# A minibinder for an Azospirillum Gp37 family protein

Our target was a Gp37 family protein from Azospirillum, or possibly one domain of it.

Target sequence: MIPDLETAIVERLGGAVPGIRVEAFPEDPASYALKHPRGAVLVGYGRSTYGKPEALGVIAQERRLEFDITVLARNLRQHDGAYAHLEAVRVALTGWRPPGARKLYPLRDRFLGVSNGVWRYVITIATSAVALETAETEQAALLRQITLGERLTMGDEP

Starting minibinder: QSFYEKKGISKKFYLDAKKALKKISKLMEIPLSDKEIDEIIEKASKGKNEYRNLLFAIKDKFGLNQ

Co-folded model of the target and the binder:
């Protein structure tokens, strides 16, 4: 879920705001350097909160996911500046429905600082999905059922 | 005669499955009719381990295979 949503957000932003480098948040952020002249957008998973588990014979919870979208720019107010990038990210994601989750919406944004001529902001974007119970052997059983056809139906295990 | 009685489906399983499907339908904002719900439950009730079958059916219906 997390990697798939992160990838979907990266792809959405890359298509909707061309001319900005859009990528996943670096695994070594201390060594990251902005190389693109018009700025960059870094997509990272922030956190999830989980709703009440229902006593329904299966566990199904609302999962509220937050993604932190870091905006980098070489100026503040020009057309390729931090404000422009921040608003472009908000517009591109607000109301867009990624696979497997609800429409995205912004929660907050804030200034992170400026250093070496690079302005940094973060916008936190949220969505909701379902956290569903997983059967121990469901993947192996499903693959064999599909291969052998529907005579085994979704639960006919050897 | 109720749907689950006519189809030989466990009352407990039917009620559990219907509540889960309605909850997930609301959470995902993907509408399901009562007929669609009953069809999913009937298919899941066939074969071994109906609760596991239900989990697969939910994942398929709502695109939660990831």
């Amino acid at each position: 879920m997390i990697p798939d949503l992160e990838t979907a957000i990266v792809e959405r932003l890359g298509g909707a705001v061309p001319g900005i480098r859009v990528e996943a948040f670096p695994e070594d952020p201390a060594s990251y350097a902005l190389k693109h002249p018009r700025g960059a957008v870094l997509v990272g998973y922030g956190r999830s909160t989980y709703g009440k588990p229902e006593a329904l014979g299966v566990i199904a919870q609302e999962r509220r996911l937050e993604f932190d979208i870091t905006v980098l720019a070489r100026n503040l107010r020009q057309h390729d500046g931090a404000y422009a990038h921040l608003e472009a990210v908000r517009v591109a994601l607000t109301g867009w429905r990624p696979p497997g989750a609800r429409k995205l919406y912004p929660l907050r944004d804030r200034f992170l600082g400026v250093s070496n001529g690079v302005w940094r902001y973060v916008i936190t974007i949220a969505t909701s999905a379902v956290a569903l119970e997983t059967a121990e052997t469901e993947q192996a059983a499903l693959l064999r059922q599909i291969t052998l056809g529907e005579r085994l139906t979704m639960g006919d295990e050897p | 005669q109720s749907f689950y009685e006519k189809k030989g489906i466990s009352k407990k399983f039917y009620l559990d499955a219907k509540k889960a499907l309605k909850k997930i339908s609301k959470l995902m904002e993907i509408p399901l009719s009562d007929k669609e719900i009953d069809e999913i439950i009937e298919k899941a009730s066939k074969g071994k381990n109906e609760y596991r079958n239900l989990l697969f059916a939910i994942k398929d219906k709502f695109g939660l295979n990831q």

All structures and all shifts in binding were computed, and none was checked by experiment.

## Helix 2 and the loops

Let's begin with L27P, which was predicted to weaken binding greatly. In the starting design, our first reference, binder L27 lay against target E62 and V130, with a backbone hydrogen bond to target R102. With proline, no reliable complex emerged. Proline lacks a backbone NH and bends helices, so it probably distorted this stretch of helix 2.

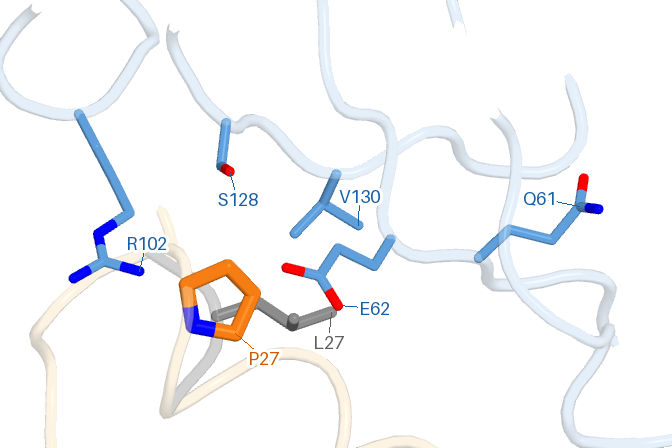
L27P near target E62, R102 and V130, with the old side chain gray, the new one orange and target residues blue. The close-ups each come from a single predicted structure, whose polar contacts are dashed; some don't hold up in repeat predictions, and the text doesn't count them.

Round 2 tried K46S, and predicted binding stayed about the same. Neither lysine nor serine at this binder loop position touched the target consistently. We kept the reference.

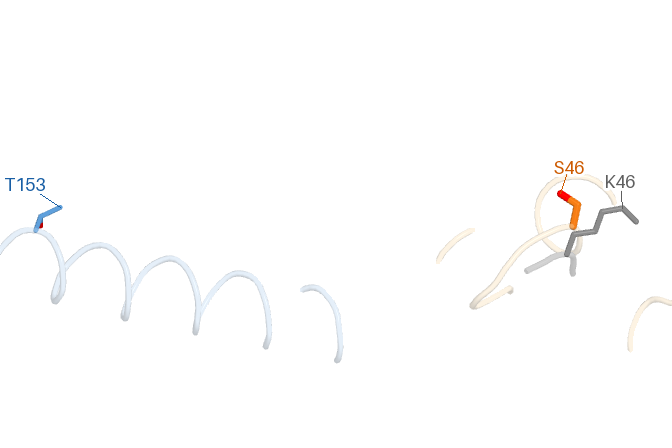
K46S, shown with target T153.

Round 3 paired E29L with F56S, and predicted binding fell sharply. The binder's loop residue E29 had formed a salt bridge with target R102, while its F56, on helix 4, had rested against target E138 and L142. The variant could not be placed with confidence. Losing the charge, the aromatic ring or both could have been responsible.

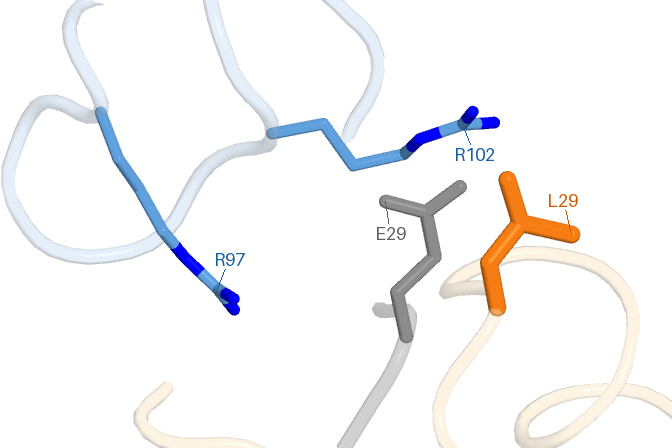
E29L beside target R97 and R102.

## Helix 4 and the surface around target L132

In round 4, I24R and L55I together were predicted to weaken binding severely. Binder I24 had touched target A60 and V130, and binder L55 had met target V58, L132 and E133. There was no trustworthy pose to inspect. A long, charged arginine seems ill suited to the nonpolar spot at V130, but its effect was not separated from isoleucine's.

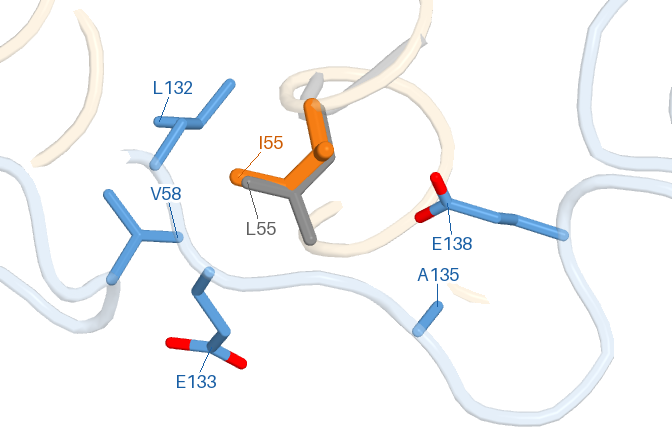
L55I near target V58, L132 and E133, with the variant laid onto the earlier design's pose.

For round 5, I30V with L55F, the prediction was a large loss of binding. Binder I30 had only grazed target R97, whereas binder L55 was well engaged. With the pose uncertain, we can only suspect that the phenyl ring fitted poorly where leucine had been.

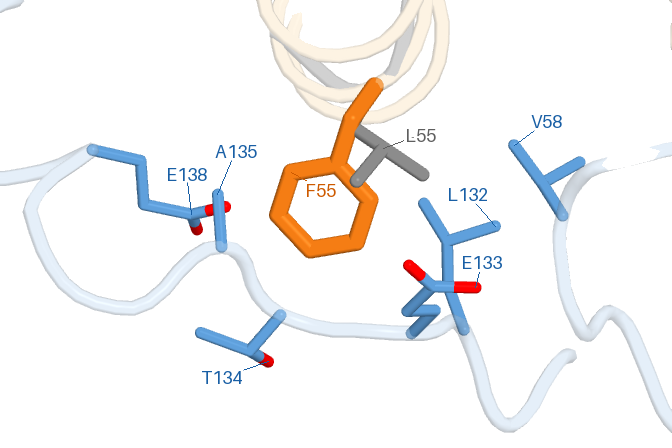
L55F near target V58, L132 and E133, with the variant laid onto the earlier design's pose.

Round 6 combined L55G and F56L, which were predicted to make binding far weaker. No dependable complex formed in the model. Glycine removed the side chain that had met target V58 and L132, and it tends to loosen helices. That was a plausible cause, though the neighboring ring had gone too.

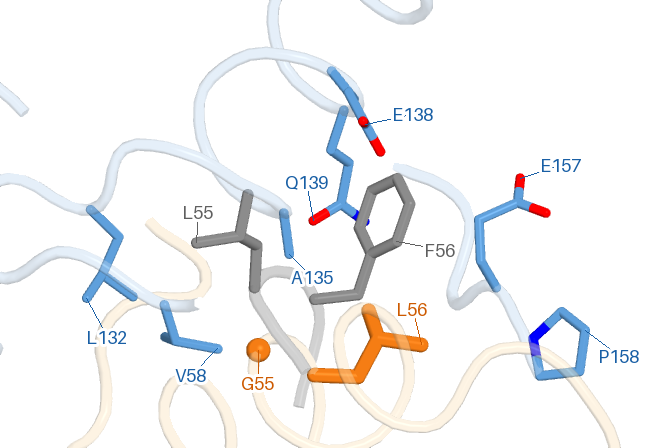
L55G and F56L with target V58, L132, A135 and E138.

## The two binding helices

Round 7 made a single change, L27I, and it was predicted to strengthen binding greatly. Isoleucine kept leucine's contacts with target E62 and V130 and the backbone hydrogen bond to R102, and it also reached target A129. Nearby, binder K23 gained a hydrogen bond to the backbone of target K52, and binder K26 gained a backbone hydrogen bond to target R102.

Notice that the two side chains have the same atoms. Branching closer to the backbone may have seated helix 2 more snugly against the target's strands. This design became the reference.

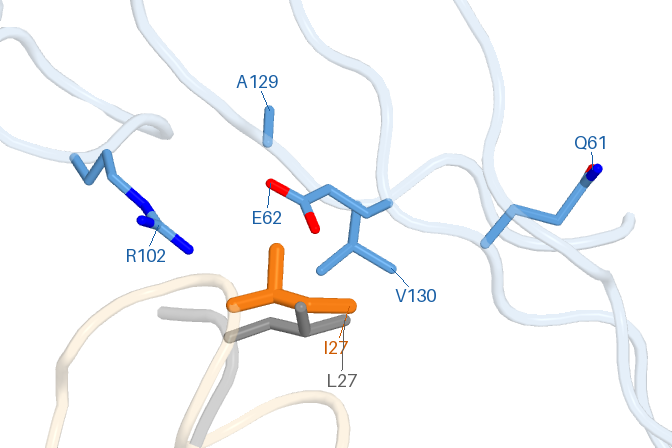
L27I among target E62, R102, A129 and V130.

With L55P and Q66E in round 8, predicted binding dropped steeply. In the new reference, binder L55 touched target V58, L132, E133 and A135, while the terminal Q66 had no lasting partner. The variant's placement was unreliable. A proline within helix 4 was the likelier culprit, although the added charge was not tested alone.

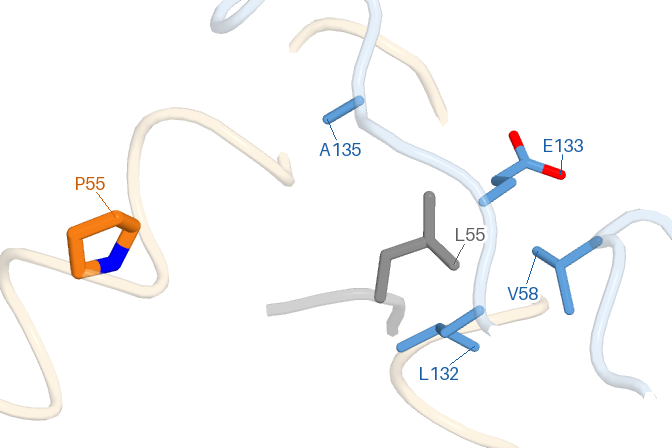
L55P near target V58, L132 and A135, with the variant laid onto the earlier design's pose.

Round 9 brought M28Y and L55I, a pair predicted to weaken binding. Tyrosine preserved methionine's contacts with target G100, A101, A129 and V130 and its backbone hydrogen bond to R97, and added a hydrogen bond to the V130 backbone. Isoleucine, however, lost touch with target V58. Binder D16 and K19 also left target L56, and binder K26 lost its bond to target R102. The new hydrogen bond apparently did not offset these losses, which we could not assign to either change.

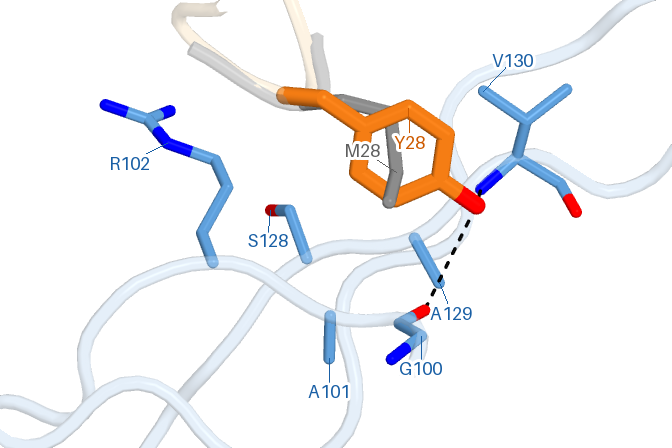
M28Y beside target G100, A101, A129 and V130.

## The C-terminal tail and its neighbors

Round 10 tested Q66Y and left predicted binding essentially unchanged. Where glutamine had made no regular contact, tyrosine lay against target M1 and L132 and hydrogen-bonded to the backbone of target V130. Those added contacts did not explain the flat result, and the reference stood.

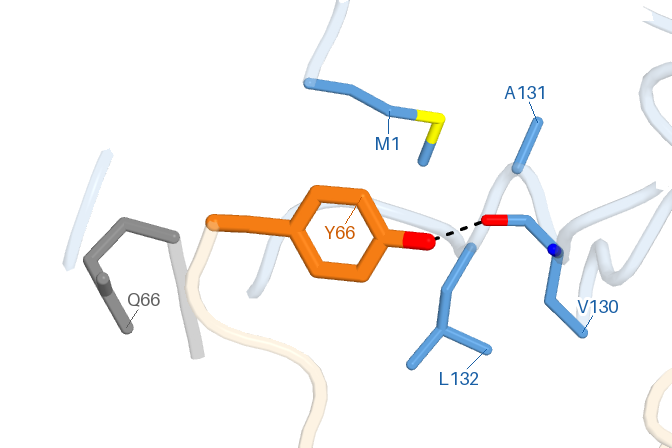
Q66Y with target M1, V130 and L132.

In round 11, I24V and N65L were predicted to strengthen binding. The smaller valine kept target V130 but gave up A60. Binder N65 had had no stable partner, whereas leucine nestled against target M1, D4, L5 and G100. Binder L64 now reached target L132, and binder Q66 formed a backbone-to-backbone hydrogen bond with target M1.

Meanwhile, binder I27 and M28 lost target A129, and binder K26 lost its bond to target R102. Anchoring the tail on a largely nonpolar patch may have outweighed that, but neither change was isolated. Both went into the reference.

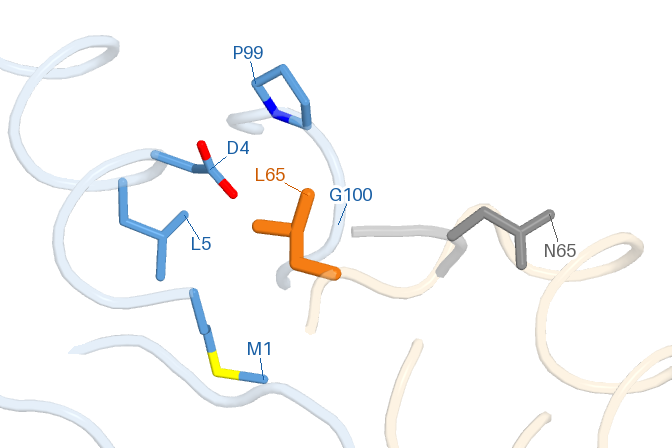
N65L near target M1, D4, L5 and G100, with the old binder laid onto the new pose.

Round 12 joined F56L with Q66Y, and the computed result was stronger binding. Binder F56 had by then been resting on target A135 and E138; leucine only brushed E138. Tyrosine kept the tail's backbone bond to target M1 and reached target L142. Binder D16, A20 and K23 picked up target G57, V58 and A60, respectively. Binder D16 and K19 left target L56, and binder Y51 left target G57.

Remember that Q66Y had been neutral earlier. The anchored tail may have presented the ring differently, or F56L may have helped. We carried both forward as the reference.

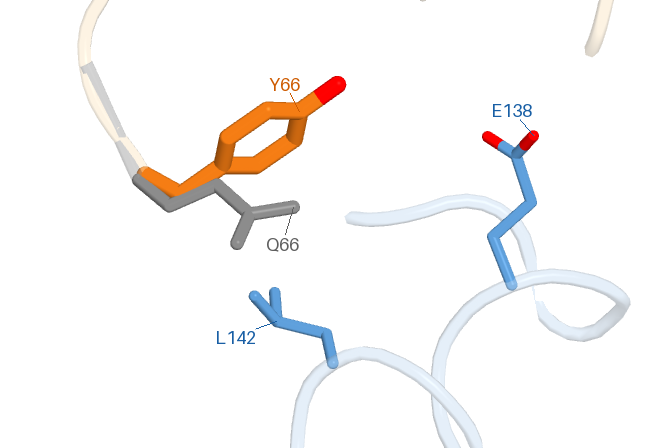
Q66Y beside target E138 and L142.

Round 13 applied I27L and Y66Q, and binding was predicted to weaken. Leucine still met target E62 and V130 but lacked the backbone hydrogen bond to R102. Glutamine retained the bond to target M1 but lost L142. Binder I30 also left target R97, and binder R52 lost target A135 and its salt bridge to E138. This agreed with round 7, although the two reversals shared the result.

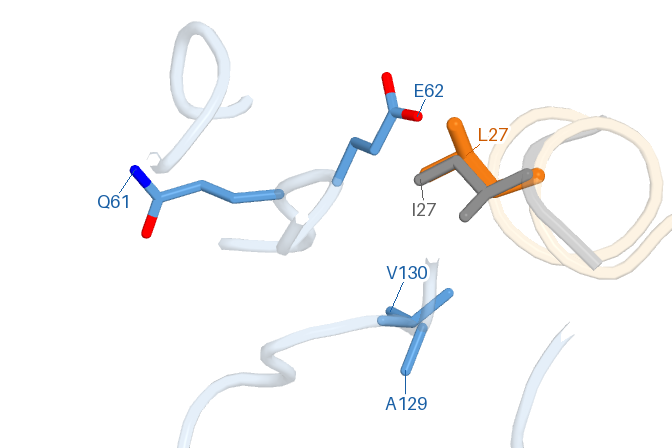
I27L near target E62, A129 and V130.

## Helix 4 and target residues 132 to 138

The change in round 14 was K59L, and a large weakening of binding was predicted. Binder K59 had leaned on target L132, and in the starting design it had also formed a salt bridge with target E138. Leucine yielded no credible pose. Lysine's long, positively tipped chain may suit this acidic neighborhood, but the reference's contact with L132 hardly explained so large a loss.

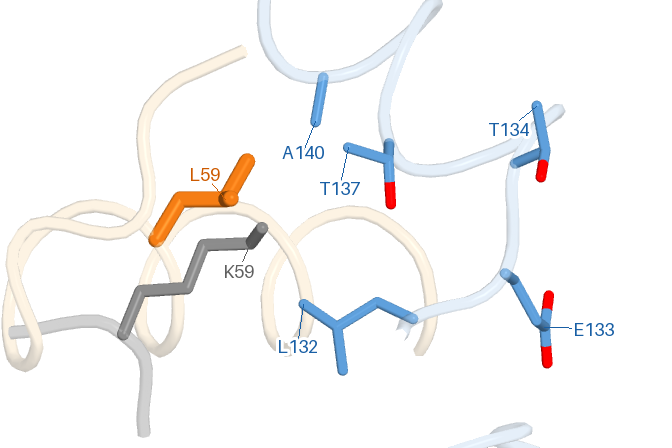
K59L near target L132, E133 and T137.

Round 15, L55N, was predicted to weaken binding drastically. Asparagine traded leucine's packing against target L132, E133 and A135 for a hydrogen bond to the E133 backbone. Binder R52 lost its bond to target T137, and binder Y66 lost target L142. Here position 55 changed alone, and the result suggested that a polar bond could not replace nonpolar packing. Earlier variants hinted that shape mattered too.

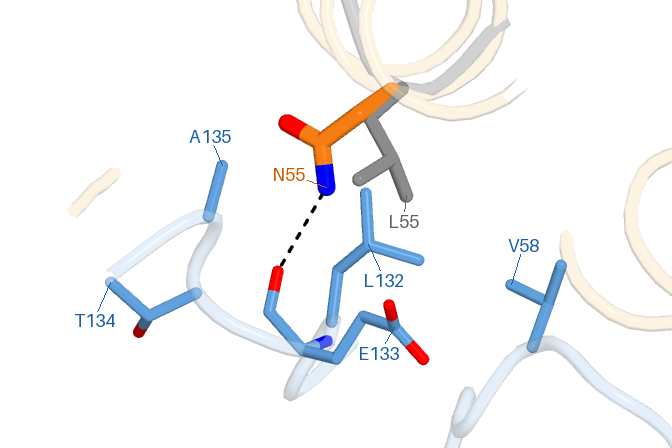
L55N among target L132, E133 and A135.

R52F followed in round 16 and lowered predicted binding. Binder R52 had touched target A135, hydrogen-bonded to T137 and formed a salt bridge with E138. Phenylalanine kept only A135, and binder Y66 again lost target L142. An uncharged ring probably suited this polar edge poorly.

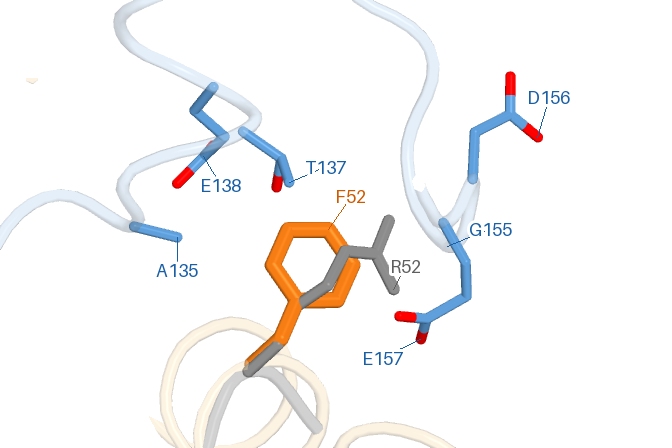
R52F beside target A135, T137 and E138.

In round 17, I30E with R52K made no appreciable difference to predicted binding. Glutamate kept isoleucine's contact with target R97 and added a salt bridge to it. The binder's new lysine, like phenylalanine, held only target A135. Its positive charge may have been enough, or the new bridge may have compensated. The reference remained in place.

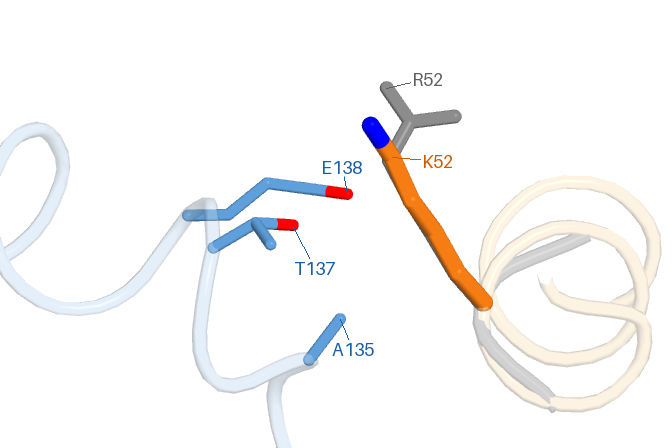
R52K beside target A135, T137 and E138.

## What this target wants

The best design came from round 12 and carried I24V, L27I, F56L, N65L and Q66Y. It was predicted to bind far more strongly than the start, with a confidently modelled interface.

Final sequence: QSFYEKKGISKKFYLDAKKALKKVSKIMEIPLSDKEIDEIIEKASKGKNEYRNLLLAIKDKFGLLY

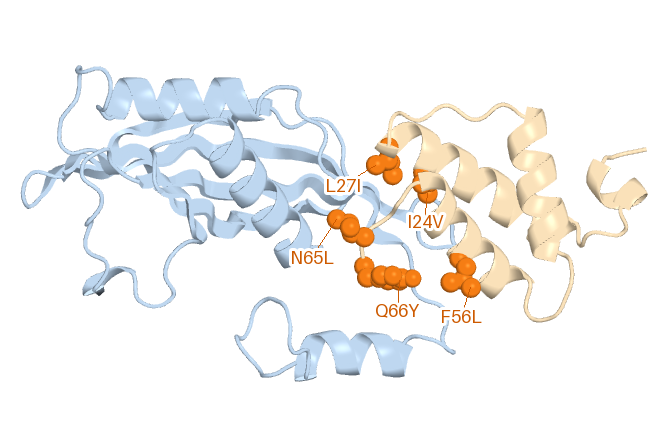
The whole final complex, with the target pale blue, the binder pale orange and side chains that differ from the start as orange spheres.

So what should you take away? On helix 2, the predictions favor nonpolar binder residues around target V130: V24, M28 and especially I27, the clearest single gain. Polar contacts frame them, with binder K23 pairing with target E54 and binder E29 with target R102.

On helix 4, they favor leucine at binder position 55, beside I58 and K59 at target L132. Every variant replacing L55 was predicted to bind less well, though only asparagine was tested alone. Binder position 52 appears to prefer a positive charge near target E138, while position 56 could do without its ring. In the tail, the favored combinations placed binder L65 against target M1 and L5, and binder Y66 against target L142.

The predictions argue against proline in the binding helices, a polar residue at binder position 55, leucine at 59 and phenylalanine at 52, and less directly against arginine at 24. Above all, they favor well-fitted nonpolar side chains bordered by complementary charges, since an extra hydrogen bond did not by itself ensure stronger predicted binding.